User: The target is an HTH arsR-type domain-containing protein: MIDKCDISSVDEQTAGRVASLFESLSDPTRVRIISALVAGEVNVGDLVQAMGLSKSAISHQLRGLRDKRVIRARKKGRKVFISLDDEHISELFKRGLDHVCHE

The starting nanobody, numbered sequentially like the target, is: ELQLVESGGGLVQAGGSLTVSCAASGFTEGIDSMGWSRQAPGKERELVAYINSNGEINYEDTVKGRFTISRDNAKNTLYLQMNSLKPEDTAMYYCARIVIGIGLRIYWGQGTQVTVSG

Predicted starting complex, target first:
Amino acid sequence: MIDKCDISSVDEQTAGRVASLFESLSDPTRVRIISALVAGEVNVGDLVQAMGLSKSAISHQLRGLRDKRVIRARKKGRKVFISLDDEHISELFKRGLDHVCHE
Amino acid sequence: ELQLVESGGGLVQAGGSLTVSCAASGFTEGIDSMGWSRQAPGKERELVAYINSNGEINYEDTVKGRFTISRDNAKNTLYLQMNSLKPEDTAMYYCARIVIGIGLRIYWGQGTQVTVSG
Repeated sequence: MIDKCDISSVDEQTAGRVASLFESLSDPTRVRIISALVAGEVNVGDLVQAMGLSKSAISHQLRGLRDKRVIRARKKGRKVFISLDDEHISELFKRGLDHVCHE
Repeated sequence: ELQLVESGGGLVQAGGSLTVSCAASGFTEGIDSMGWSRQAPGKERELVAYINSNGEINYEDTVKGRFTISRDNAKNTLYLQMNSLKPEDTAMYYCARIVIGIGLRIYWGQGTQVTVSG
């Protein structure tokens, strides 16, 4: 196992990084964006159309998520596609969803 | 089962009007976007108009002012009223519904052909 963190203790810097990751899931709009991405790459135009919010509001959220490395973007022609940066984000979302739907 | 069925396409003279319809069944209300796209031979499918989940309507620039999208929630039917038709509007017109669930899903209908003769 290659690990950049000392898992035998969680210092304040590492705790802050984990807290920042969870902040990405602390807003319903961001949760819906992440939900849209868990099955694969999505065209940004389709996401804007689906979200029921303005293009500028969605663009603002996507910028924040990209800055936190929750999502990544690529271009293909005139279209921009976004996806989750790694599988850990998908797993966190699915665990949260499972928890709130468990009854 | 989720279904989208388009109808109302046909042949029309330039300058004329036509309304296409999309009957939707099996969909849950209120969180989805519905719209129309079109595909001419040899071209990519392109968005024409849509209604998002909060009722906002958007049109592609080339159809703005000529086309009107609307939805009848009681009949679960989406409409596209096309006026001042041009030969460039000739295409297969597809209804689409976009749903955010576990993943973003786009459901397409079979399409209805609109042909505008000059």

Reply: All structures and binding outcomes here come from computation rather than experiment.

User: What's the likely effect of I31N and G103A in the binder?

Reply: Likely a large loss in predicted binding. In the starting design, binder Ile31 grazes target Arg32, and Gly103 in CDR3 hydrogen-bonds backbone to backbone with target Ser35. The variant has no reliable pose. The loop may need glycine's flexibility, but neither substitution is tested alone.

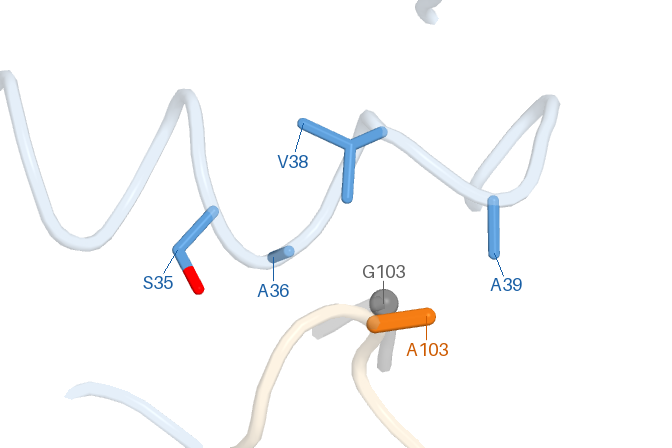
G103A laid onto the earlier pose, with the old residue gray, the new orange, and target Ser35, Ala36, Val38 and Ala39 blue. Throughout, dashed lines are the polar contacts of just the one model drawn; the discussion ignores those that don't recur across predictions.

User: If we introduce I100L, should we expect the binder to improve?

Reply: Yes, improvement is expected, and this becomes the working design. Ile100 in CDR3 packs against target Arg32, Ala36, Ala50 and Met51. Leucine keeps only Ala36, while binder Ile98 gains contact with target Asp46. The loop may settle differently, though the contacts don't clearly explain the gain.

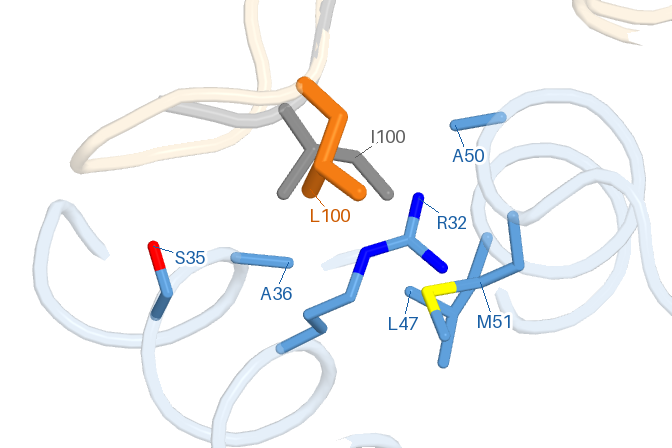
I100L beside target Arg32, Ala36, Ala50 and Met51.

User: Relative to the working design, would S33G with N52Q be expected to raise or lower binding?

Reply: Lower it, most likely. Removing the hydroxyl of Ser33 in CDR1 costs a hydrogen bond to target Gln49's backbone. In CDR2, Asn52 rests on target Gly52, whereas the longer glutamine bonds to target Val48's backbone. Binder Leu104 also loses contact with target Leu47. The new bond apparently fails to compensate.

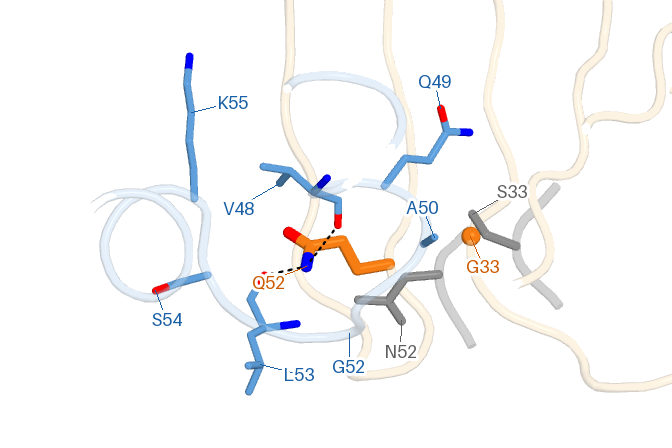
N52Q and S33G near target Val48, Gln49 and Gly52.

User: What's the likely effect of S33A, N52L, G101Y and I106P?

Reply: A steep drop in binding is predicted, with no dependable pose. The original residues touch target Gln49, Gly52, Ser35 and Asp46, respectively. Lost polar groups or a distorted CDR3 could each be responsible.

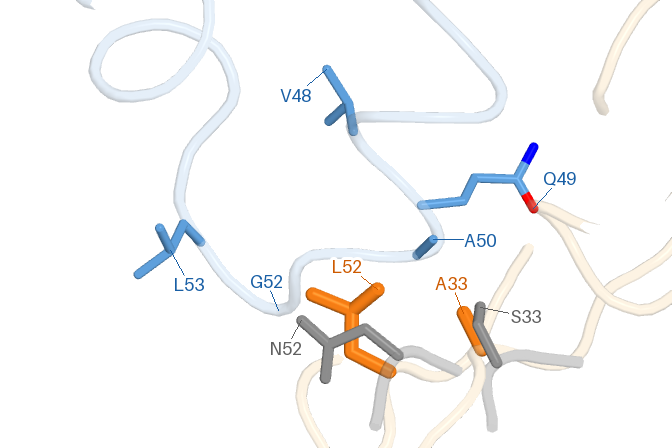
N52L and S33A laid onto the earlier pose near target Gln49 and Gly52.

User: Should we expect N54T with L104F to improve the binder?

Reply: No, expect a sharp decline. Binder Asn54 bonds to target Gly52's backbone, and binder Leu104 nestles among target Ala36, Val42 and Leu47. The variant cannot be placed confidently. That hydrophobic patch may be too tight for phenylalanine, but this trial doesn't separate the substitutions.

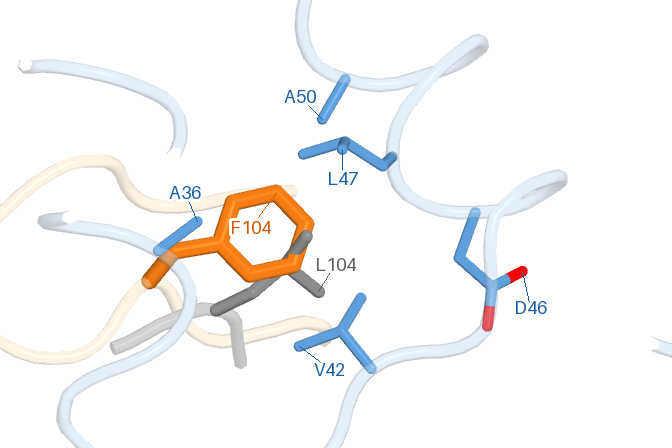
L104F beside target Ala36, Val42 and Leu47.

User: Would I31V, I98K, L100E and I102T together be expected to raise or lower binding?

Reply: Lower it greatly, most likely, leaving no trustworthy pose. Binder Ile31 only brushes target Ala50, but Ile98 packs against target Asp46, Gln49 and Ala50, Leu100 against target Ala36, and Ile102 against target Val38 and Leu97. Charged or polar replacements probably suit this largely nonpolar surface poorly.

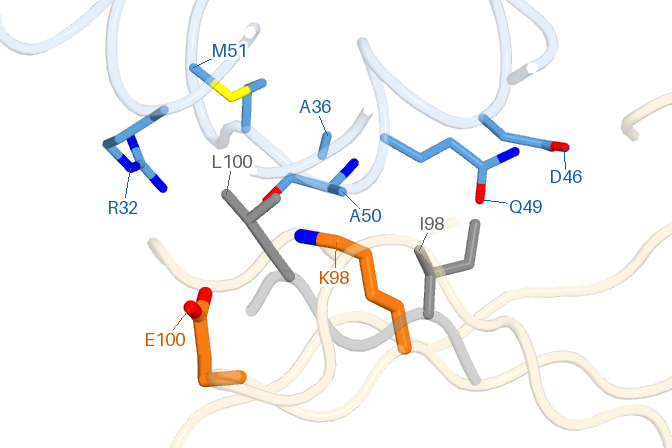
I98K and L100E laid onto the earlier pose near target Ala36, Asp46, Gln49 and Ala50.

User: What's the likely effect of Y50W?

Reply: Likely a large loss in predicted binding. Tyr50 in CDR2 lies against target Gln49, and with tryptophan no convincing pose emerges. The larger ring may not fit among its present neighbors.

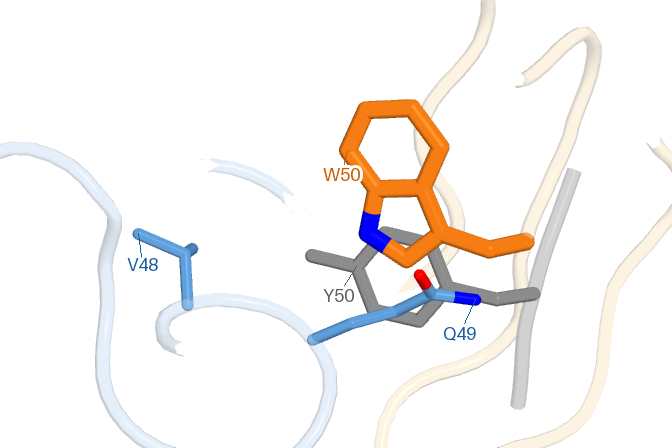
Y50W beside target Val48 and Gln49.

User: If we introduce L104F alone, should we expect improvement?

Reply: No, expect a severe decline. Binder Leu104 makes a backbone hydrogen bond with target Ala36 as well as hydrophobic contacts, and phenylalanine again yields no reliable pose. It causes a predicted loss without N54T, plausibly through crowding.

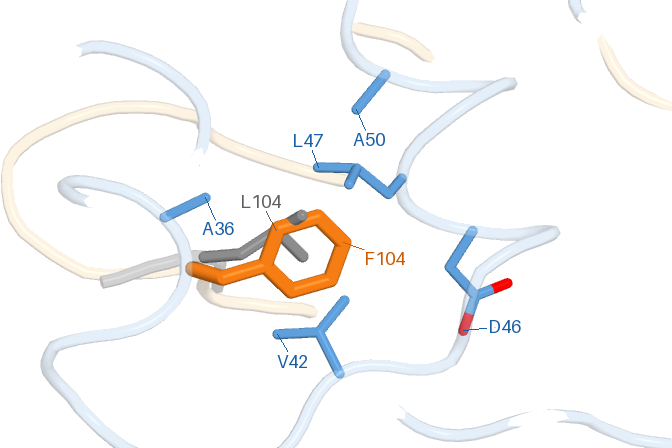
L104F among target Ala36, Val42, Asp46, Leu47 and Ala50.

User: Would Y50W with I57A be expected to raise or lower binding?

Reply: Raise it greatly, most likely, and both join the working design. Where tyrosine meets only target Gln49, tryptophan covers target Val48, Gln49 and Gly52 and hydrogen-bonds to target Leu53's backbone. Binder Ser33 adds a backbone bond to target Gln49, and framework Glu44 reaches target Lys79, although binder Asn54 and Leu104 lose hydrogen bonds.

Binder position 57 has no steady target contact before or after, yet shrinking it reverses tryptophan's predicted effect. It may make room for the ring.

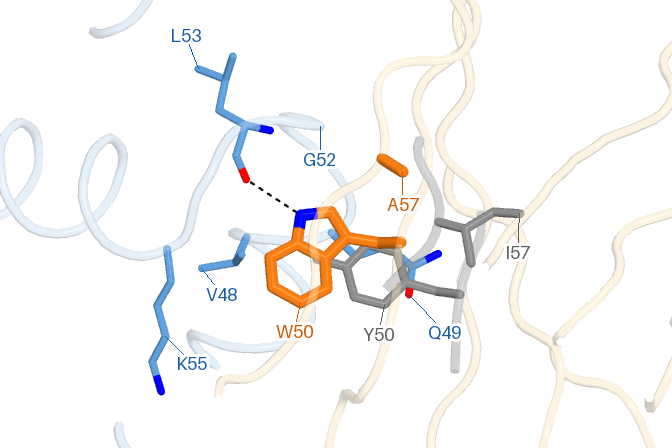
Y50W and I57A with target Val48, Gln49, Gly52 and Leu53.

User: What's the likely effect of R97Q, G101P, G103P and L104P?

Reply: Likely a major loss, with no credible pose. Binder Arg97 skims target Gln49, both glycines bond to target Ser35, and Leu104 covers the patch around target Val42. Proline restricts the backbone and lacks an amide hydrogen, so it probably disrupts this arrangement.

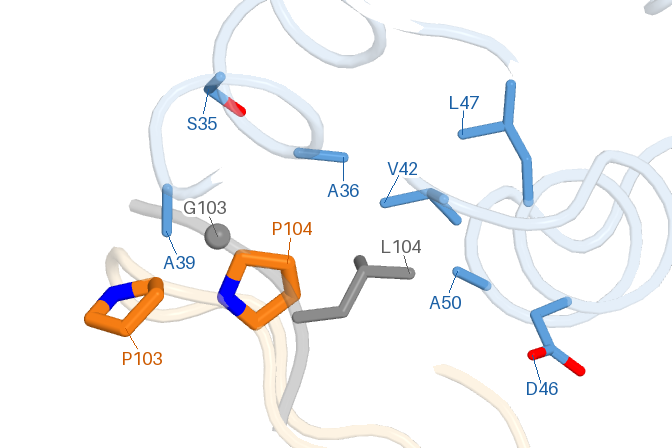
L104P and G103P near target Ser35, Ala36 and Val42.

User: Should we expect I98Y to improve the binder?

Reply: No, expect a large decline. Tyrosine keeps isoleucine's packing against target Asp46, Gln49 and Ala50 and adds a hydrogen bond to Asp46. However, binder Ser33 and Ala96 lose backbone bonds to target Gln49, and binder Asn58 loses its bond to target Ser54. In this setting, the ring may shift the surrounding interface.

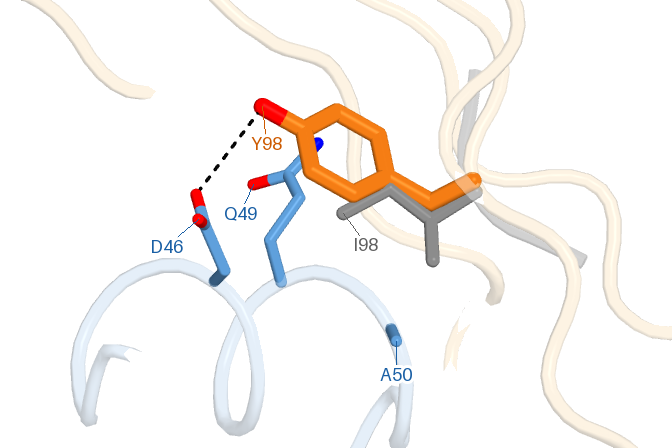
I98Y beside target Asp46, Gln49 and Ala50.

User: Would S33A, W50Y, I98T and R105K be expected to raise or lower binding?

Reply: Lower it considerably, most likely. Binder Ala33 loses serine's bonds to target Gln49, and the smaller Thr98 no longer reaches target Asp46. Binder Tyr50 retains tryptophan's partners, while position 105 has no steady contact either way. Binder Asn58 and Leu104 also lose contacts, so the damage may be distributed.

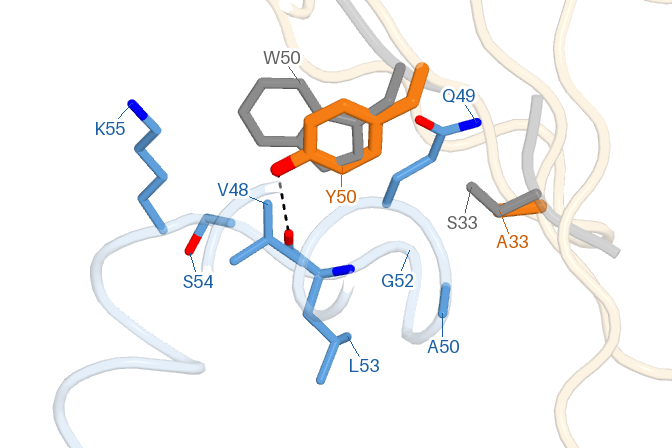
W50Y and S33A near target Val48, Gln49, Gly52 and Leu53.

User: What's the likely effect of E29L, I98Y, L100I and I102L?

Reply: A gain in binding is predicted, making this the working design. Binder Tyr98 now hydrogen-bonds to target Gln49, and Ile100 adds packing against target Ser35 and Ala50. Binder Leu102 keeps target Val38 but loses target Leu97, and position 29 still makes no steady contact.

In the framework, Ser37 bonds to target Gln49, Glu44 forms a salt bridge with target Lys79, and Leu47 meets target Gly45, although binder Ser33 and Ala96 again lose backbone bonds. Tyrosine's effect appears to depend on its companions, and no single substitution earns the credit.

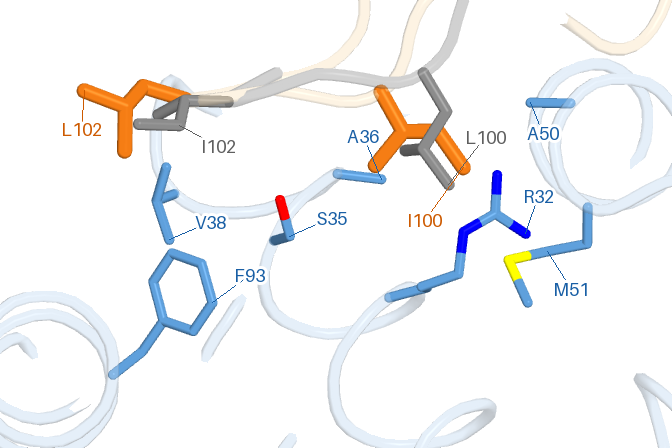
L100I and I102L near target Arg32, Ser35, Ala36 and Val38.

User: If we introduce G35A, N58Y, G101H and I106M, should we expect improvement?

Reply: No, expect a steep decline. Binder Tyr58 trades asparagine's bonds to the backbone of target Gly52 and Ser54 for packing, and His101 loses glycine's bond to target Ser35. Binder Ala35 presses against target Gln49, which loses its bond to binder Ser37, while Met106 still touches target Asp46. Extra packing seems a poor replacement for these hydrogen bonds.

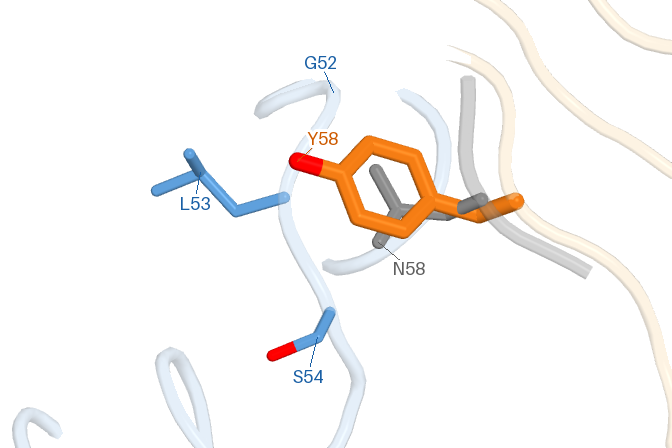
N58Y beside target Gly52, Leu53 and Ser54.

User: Would Y98H with G103F be expected to raise or lower binding?

Reply: Lower it sharply, most likely. Histidine preserves tyrosine's contacts, but binder Phe103 exchanges the backbone bond with target Ser35 for contact with target Ala39. Framework contacts with target Gln49 and Gly45 also disappear. Losing glycine is a plausible cause, though it isn't isolated.

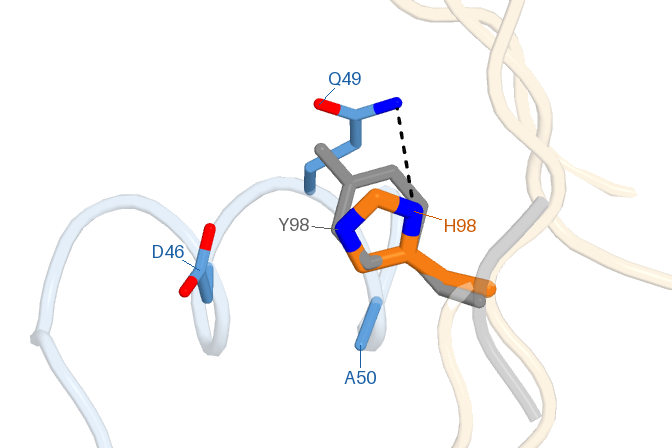
Y98H beside target Asp46, Gln49 and Ala50.

User: What's the likely effect of I100Q with G103M?

Reply: Likely a large loss, with no dependable pose. Binder Ile100 packs around target Ala36 and Ala50, where polar glutamine may fit poorly, and methionine could disturb binder Gly103's bond with target Ser35.

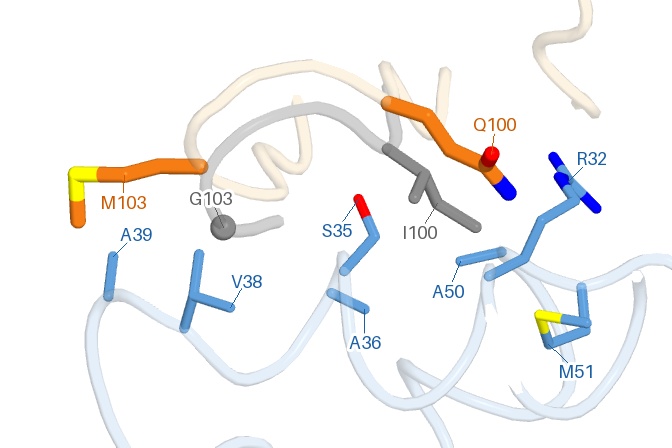
I100Q and G103M laid onto the earlier pose near target Ser35, Ala36 and Ala50.

User: Which design ranks best overall?

Reply: The one carrying E29L, Y50W, I57A, I98Y and I102L, with a confidently modelled interface and far better predicted binding than the start: ELQLVESGGGLVQAGGSLTVSCAASGFTLGIDSMGWSRQAPGKERELVAWINSNGEANYEDTVKGRFTISRDNAKNTLYLQMNSLKPEDTAMYYCARYVIGLGLRIYWGQGTQVTVSG

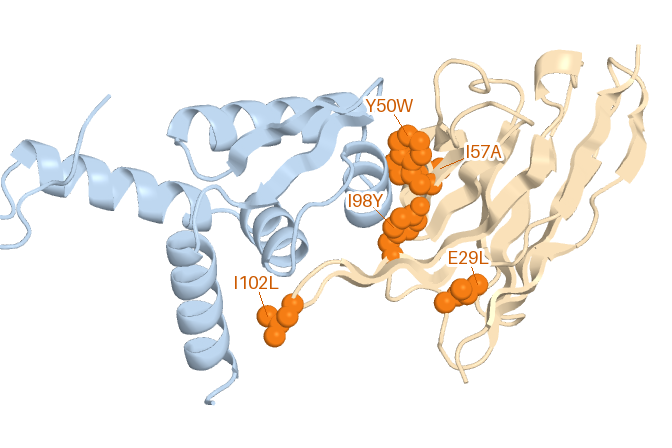
The final complex, with the target pale blue, the binder pale orange and side chains differing from the start as orange spheres.

User: What does this target want from a binder?

Reply: The predictions favor surrounding target Gln49 with hydrogen bonds from binder Ser33, Ser37 and Tyr98, and with packing from binder Trp50. Both aromatics depend on context: Trp50 is favored with Ala57, and Tyr98 alongside its accompanying substitutions.

In CDR3, they favor aliphatic side chains at 100, 102 and 104 against target Ala36, Val38 and Val42, with glycines at 101 and 103 bonding to target Ser35. Binder Asn52 and Asn58 suit the backbone around target Gly52, while binder Glu44 and Glu60 pair with target Lys79 and Lys55.

They disfavor phenylalanine at binder position 104. On the less direct evidence of combined substitutions, they also disfavor removing Ser33's hydroxyl, replacing those glycines, or putting prolines or polar groups into CDR3's hydrophobic stretch.